User: The target is the N-terminal half of a putative type IIS restriction/modification enzyme from Methanoregula sp.: MPAYIVLKNFPIRTINFSDPADKARHDTMVALVERMLALHRQRADVKTDHEKNLVERQIEATDKQIDALVYELYDLTEEEIRIVEEAGK

The starting design is a 65-residue minibinder: SSSKEETAYEFFEVAVAFAKLAPSRGTKYKLLAAIILRALMKEAKEEGNEELYKAAEELLKELLE

Backbone model:
């Protein structure tokens, strides 16, 4: 089943921007996204396999941080997390 | 505009960034963008923000194509 079809049926909570915890998660998300964009620019410019591998490891670490933050921010269930992670493979 | 509205538009930009990452990082980033966009549409409807609702809906339709 296409992941988009399954995702359309998720009950998605609304972010409570008045909640200090949700605001902090939002600010962290913005920073992680900016970092991910910068890493992708770096990857496009690196010349050696060693440099590429280092950037790829940093991308993977940042990717996991983004995943965790999205799961917390939208209160995803274990099943919903599994669907998102399956799509990432 | 309020700090709540500013935060909503910042999340829209996050969704745009995730959509840009999807070609190089895979379909997962399309799903992450879709999650954000659906939440933004719900909030925009509750707040009466037609501009944000339409922008989020349009990007979501593009992602689902």

How does it sit?

Expert: The binder's first helix lays Phe11, Val14, Phe18 and Leu21 along a largely hydrophobic surface including target Ile15, Met29, Val33 and Leu37. Its second helix covers target Val70 and Tyr74 and forms salt bridges to Asp63 and Asp67. All structures and binding effects here are computed predictions rather than measurements.

User: What does A39L do?

Expert: Binder Ala39 rests against target Tyr74. The substitution is predicted to destabilize the complex severely, leaving no reliable placement for the binder. The site probably fits alanine too closely to admit leucine.

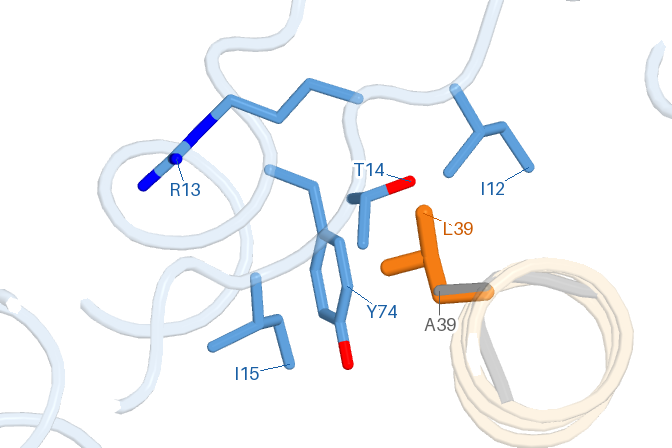
A39L laid onto the earlier pose near target Ile12 and Tyr74, with the old side chain gray, the new one orange and target residues blue. Dashes in these pictures mark polar contacts in a single prediction; some don't hold up in repeat predictions, and the text doesn't count them.

User: What about L21F, S24P and L32A?

Expert: Binder Leu21 contacts target Met36, Leu37 and His40, Ser24 hydrogen-bonds to that histidine, and Leu32 meets target Val70. This variant is far less likely to bind, by the model, and its position is uncertain. Crowding, helix distortion by proline or lost packing could each contribute.

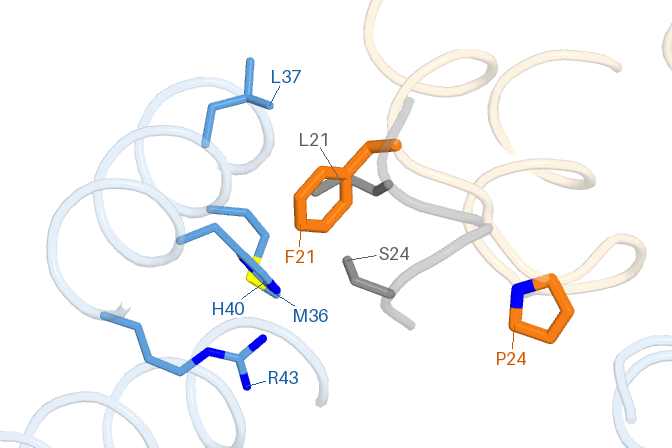
L21F and S24P beside target Met36, Leu37 and His40.

User: And K28R with I35Q?

Expert: Binder Lys28 pairs with target Asp63 and Asp67, while Ile35 touches target Leu7 and Tyr74. The pair is predicted to destabilize the complex. Arg28 keeps the salt bridges but leaves target Val84 and Gly88; Gln35 hydrogen-bonds to target Pro11's backbone but leaves Leu7. The new bond may not repay the lost packing.

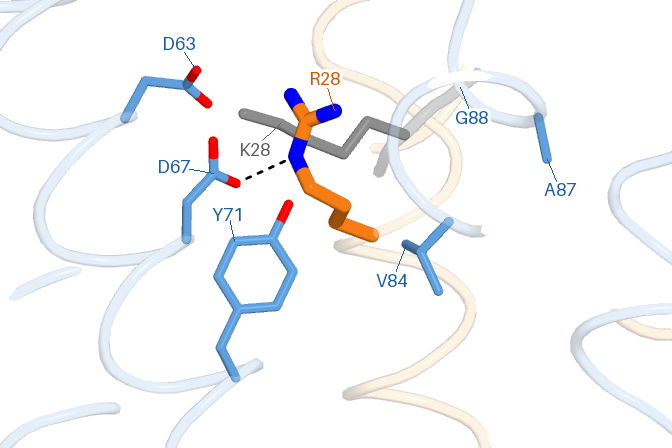
K28R near target Asp63, Asp67 and Val84.

User: How does F18W fare?

Expert: Binder Phe18 lies against target Val33 and Ile66. With tryptophan, binding is much less likely, by the model. No dependable arrangement emerges, perhaps because the larger ring cannot fit between the helices.

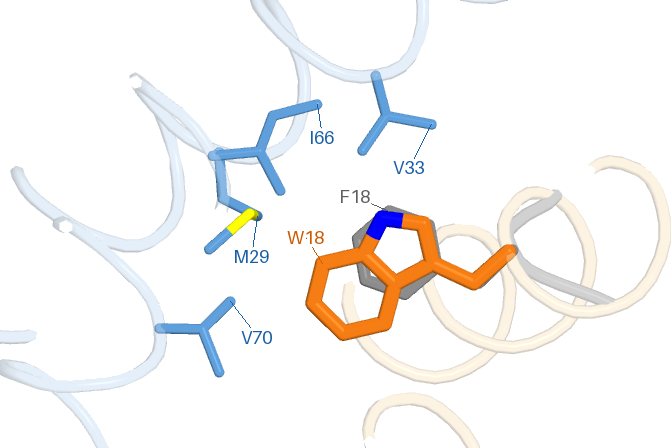
F18W among target Met29, Val33, Ile66 and Val70.

User: What happens with R25M?

Expert: Binder Arg25 touches target His40 and Ile59 and pairs with Asp63, but lies near target Arg43. Methionine is predicted to stabilize the complex, making this the best design so far. Met25 contacts target Met36, His40, Ile59 and Asp63. Added packing and relief from charge repulsion probably outweigh the lost salt bridge.

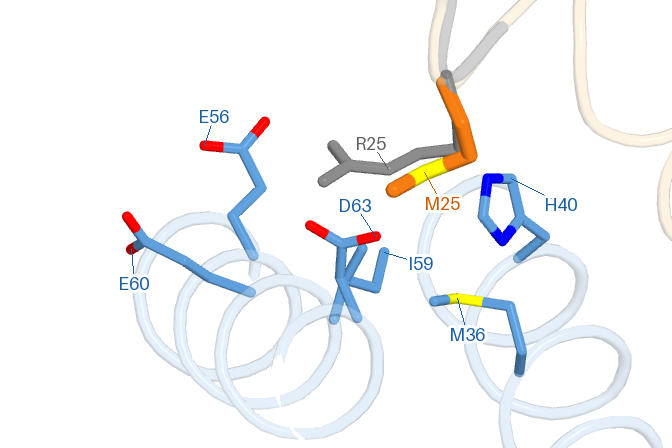
R25M beside target Met36, His40, Ile59 and Asp63.

User: Suppose L31I and L64Y are added?

Expert: Binder Leu31 now touches target Leu7 and Val84, and Leu64 meets target Tyr4. Predicted stability is essentially unchanged, so neither is kept. Ile31 trades target Val84 for Ala87 and Tyr64 retains the same partner, apparently an even exchange.

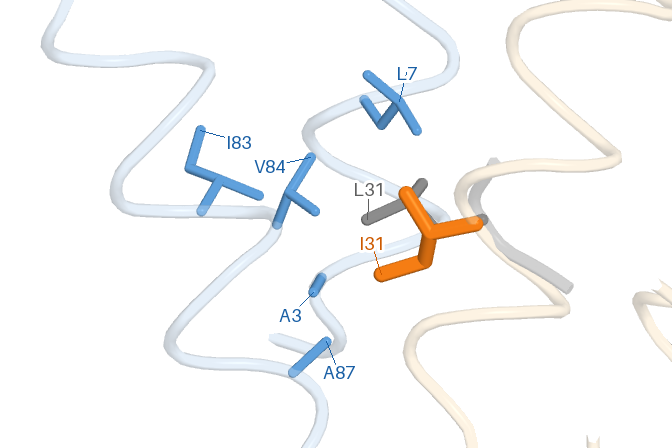
L31I near target Leu7, Val84 and Ala87.

User: What of Y29W, R38M and L64P?

Expert: Binder Tyr29 hydrogen-bonds to target Asp63, Arg38 to the target backbone at Leu7 and Phe10, and Leu64 touches target Tyr4. By the model, this variant is less likely to bind. Trp29 keeps its bond and adds target Met36 and Ile66, but Met38 loses the backbone bonds and Pro64 loses its contact. Those losses, or helix strain from proline, may dominate.

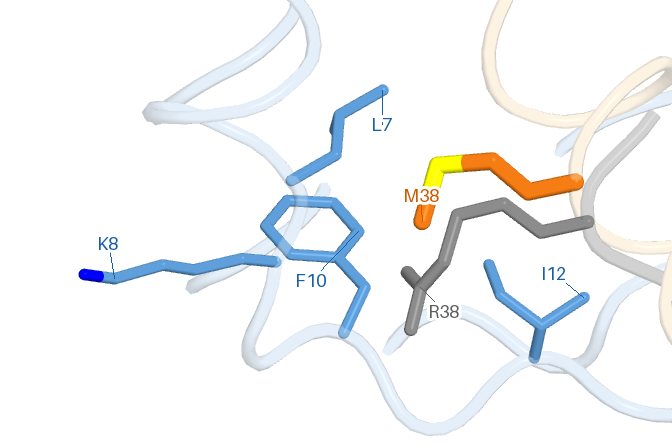
R38M beside target Leu7, Phe10 and Ile12.

User: And L31E with L32T?

Expert: These binder leucines cover target Leu7, Val84 and Val70. Replacing them is predicted to destabilize the complex greatly, with no trustworthy binding geometry. Polar side chains probably suit this greasy patch poorly.

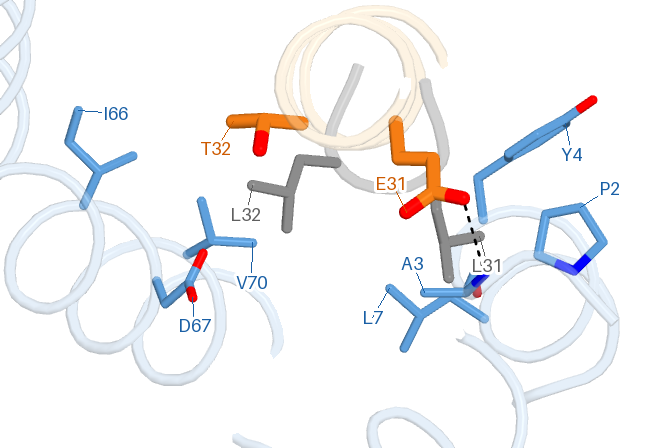
L31E and L32T near target Leu7, Asp67 and Val70.

User: How about F18M with L31I?

Expert: Binder Phe18 meets target Val33 and Ile66; Leu31 meets target Leu7 and Val84. The variant is more likely to bind, by the model, and becomes the best design so far. Met18 only grazes target Met29, Val33, Ile66 and Val70, while Ile31 contacts target Val84 and Ala87. These contacts do not readily explain the gain, though flexible methionine might ease a tight fit.

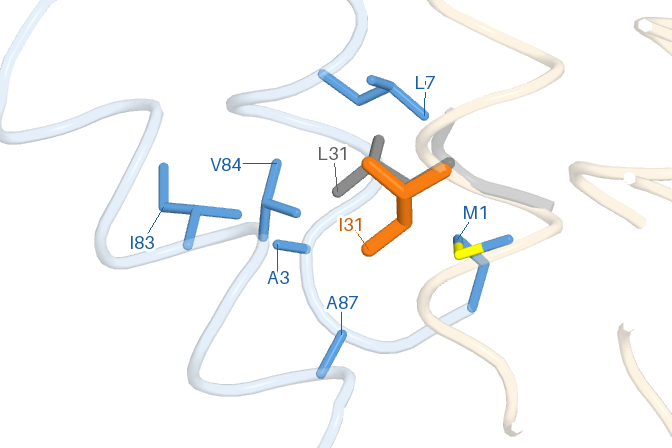
L31I among target Leu7, Val84 and Ala87.

User: What do L21G, Y29N and L32F do?

Expert: Binder Leu21 covers target Met36, Leu37 and His40, Tyr29 bonds to target Asp63, and Leu32 touches target Val70. Strong destabilization is predicted. Phe32 reaches further, to target Tyr71 and Val84, but Gly21 loses its contacts and Asn29 only brushes target Asp63. The shortened side chains may cost more than phenylalanine supplies.

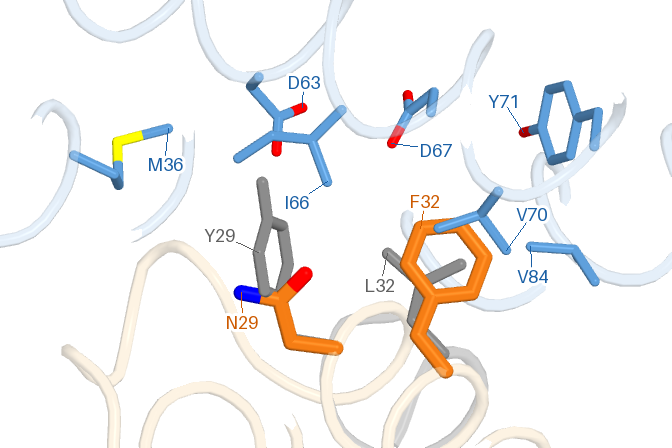
L32F and Y29N near target Asp63, Val70 and Tyr71.

User: And K28N with K30Y?

Expert: Binder Lys28 bridges to target Asp63 and Asp67, whereas Lys30 just skims target Met1. Binding becomes less likely, by the model. Asn28 lies against target Val84, Ala87 and Gly88, and Tyr30 finds no lasting partner. The missing salt bridges are a plausible cause.

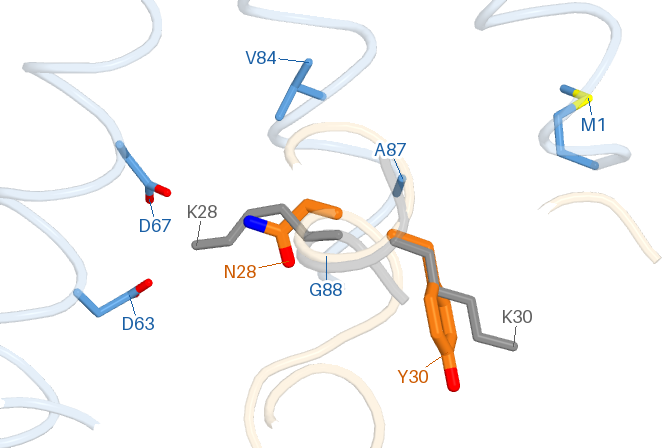
K28N and K30Y with target Met1, Asp63 and Asp67.

User: What about M25I and K30I?

Expert: Binder Met25 contacts target Met36, His40, Ile59 and Asp63; Lys30 grazes target Met1. Together the substitutions are predicted to destabilize the complex. Ile25 makes only glancing contacts and Ile30 none that persist. Branched isoleucine may lack methionine's reach.

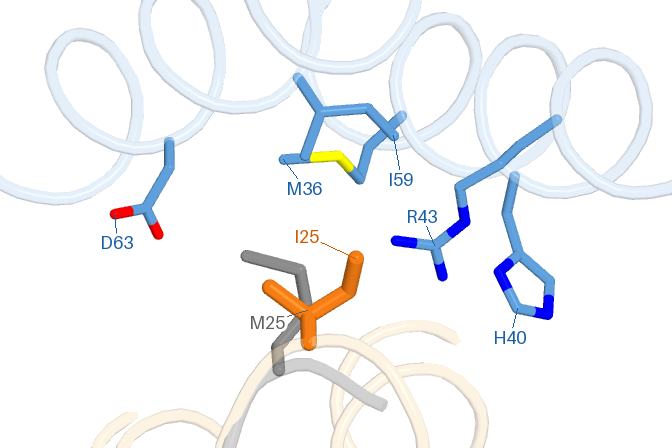
M25I near target Met36, His40 and Ile59.

User: What does V16A do?

Expert: Binder Val16 has no consistent target contact. The variant is about equally likely to bind, by the model, and is not kept. Alanine also stays clear of the target, which probably explains this.

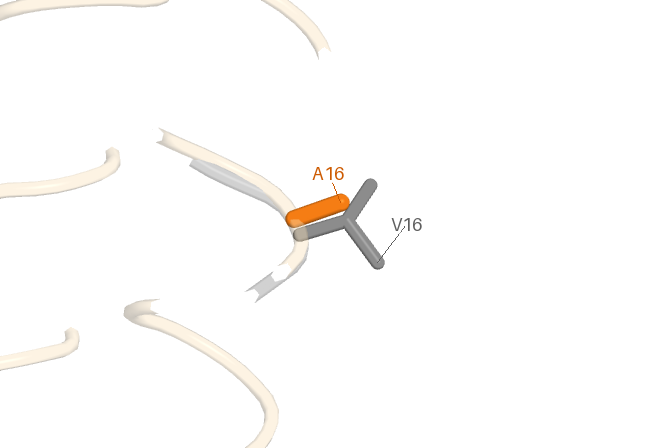
V16A, with no target residue close enough to draw.

User: How do F11E, A34I and I36V fare?

Expert: Binder Phe11 touches target Ile15, His26, Met29, Leu73 and Tyr74. Binder Ile36 also meets that tyrosine, while Ala34 has no regular partner. The combination is predicted to stabilize the complex and becomes the best design so far. Glu11 retains target Ile15 and hydrogen-bonds to Tyr74, Val36 keeps its contact, and Ile34 stays off the interface. The new bond may help, but no substitution can be credited separately.

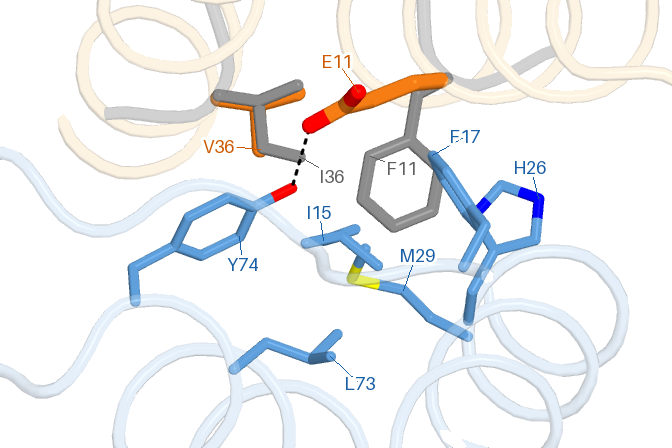
F11E and I36V beside target Ile15, His26 and Tyr74.

User: And S1A, E10Q and Y29R?

Expert: Binder Ser1 brushes target Lys23, while Glu10 and Tyr29 hydrogen-bond to target His26 and Asp63, respectively. This variant is far less likely to bind, by the model. Ala1 loses contact, Gln10 touches without bonding, and Arg29 forms a salt bridge to target Asp63 as binder Lys28 loses its own. The neighboring positive charges may compete.

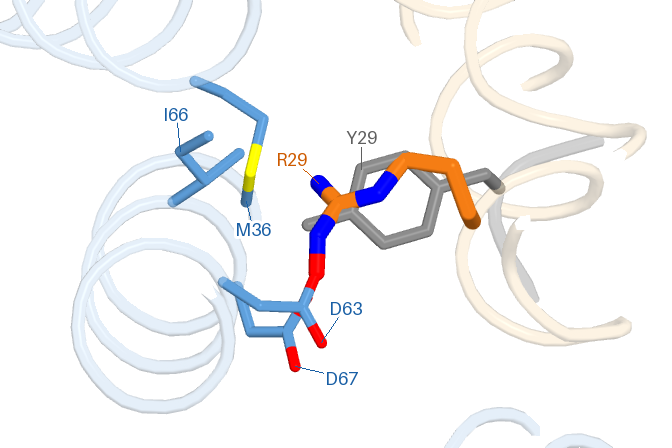
Y29R near target Asp63 and Asp67.

User: What happens with E11D, L21I and I35R?

Expert: Binder Glu11 bonds to target Tyr74, Leu21 covers target Met36, Leu37 and His40, and Ile35 meets target Val70, Tyr74 and Leu76. The complex is predicted to be heavily destabilized, and the binder cannot be placed reliably. Shorter reach, altered branching or charge in a hydrophobic patch could be responsible.

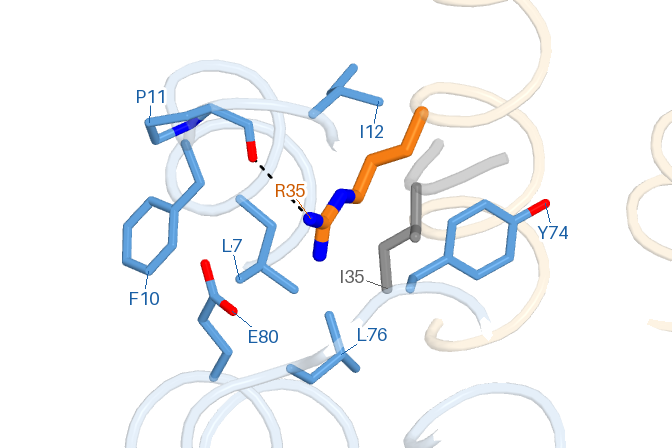
I35R among target Leu7, Tyr74 and Leu76.

User: How about K28E, A39G and K42E?

Expert: Binder Lys28 pairs with target Asp63 and Asp67, Ala39 touches target Tyr74, and Lys42 bonds to target Ile12's backbone. By the model, binding is much less likely. No convincing complex forms; repulsion between Glu28 and the aspartates is one plausible contributor.

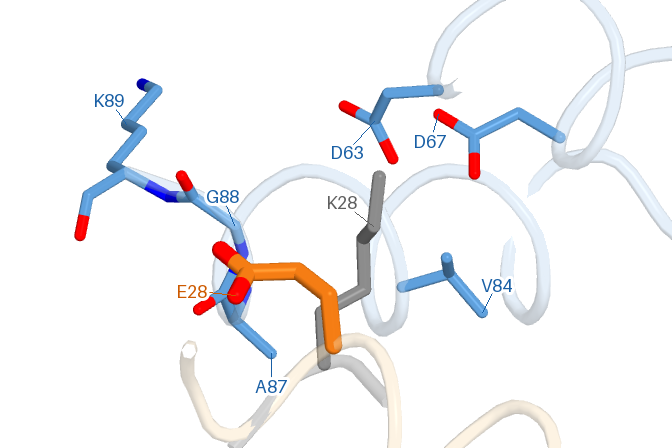
K28E laid onto the earlier pose near target Asp63 and Asp67.

User: And E10F with A39V?

Expert: Binder Glu10 bonds to target His26, and Ala39 rests on target Tyr74. The pair is predicted to destabilize the complex sharply. Phe10 merely skims target His26 and Val30; Val39 adds target Ile12, but binder Glu11 loses its bond to Tyr74. Lost hydrogen bonds and crowding may both matter.

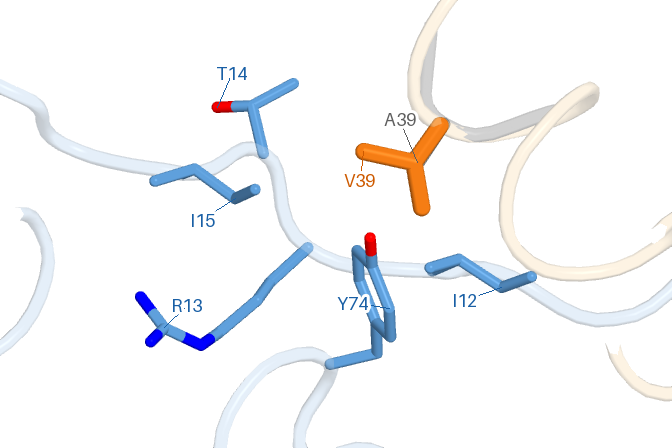
A39V beside target Ile12 and Tyr74.

User: What does S24I do?

Expert: Binder Ser24 hydrogen-bonds to target His40. Predicted stability stays about level, so serine remains. Ile24 leans against the same histidine, and packing may compensate for the bond.

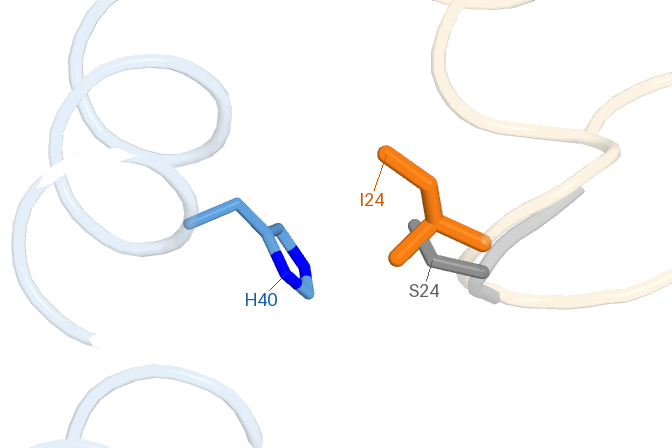
S24I beside target His40.

User: Which design is best overall?

Expert: The one carrying F11E, F18M, R25M, L31I, A34I and I36V. It has a confidently predicted interface and is far more likely to bind than the start, by the model: SSSKEETAYEEFEVAVAMAKLAPSMGTKYKILAIIVLRALMKEAKEEGNEELYKAAEELLKELLE

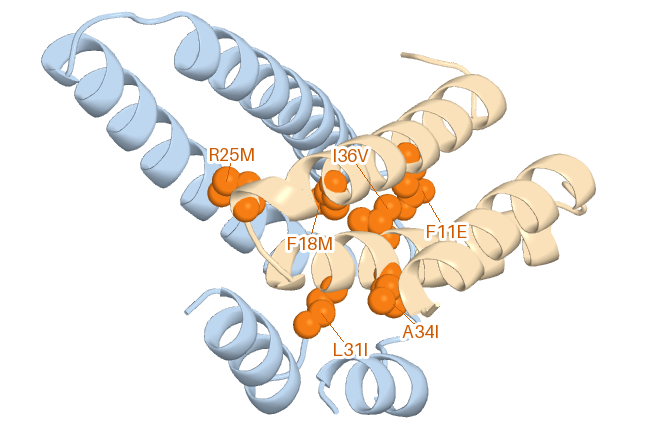
The final complex, with the target pale blue, the binder pale orange and side chains differing from the start as orange spheres.

User: What does this target want from a binder?

Expert: The predictions favor moderately sized hydrophobic side chains at binder positions 14, 18, 21, 32 and 35, covering target Val33, Leu37, Val70 and Tyr74. Methionine at binder position 25 is the only gain shown in isolation. Around this core, they favor binder Lys28 against target Asp63 and Asp67, with hydrogen bonds from binder Glu10, Glu11 and Tyr29 to target His26, Tyr74 and Asp63, respectively.

They argue most directly against leucine at binder position 39 and tryptophan at 18. Less certainly, because the substitutions come in groups, they disfavor polar side chains at binder positions 31, 32 and 35, prolines within the helices, and losing the positive charge at 28.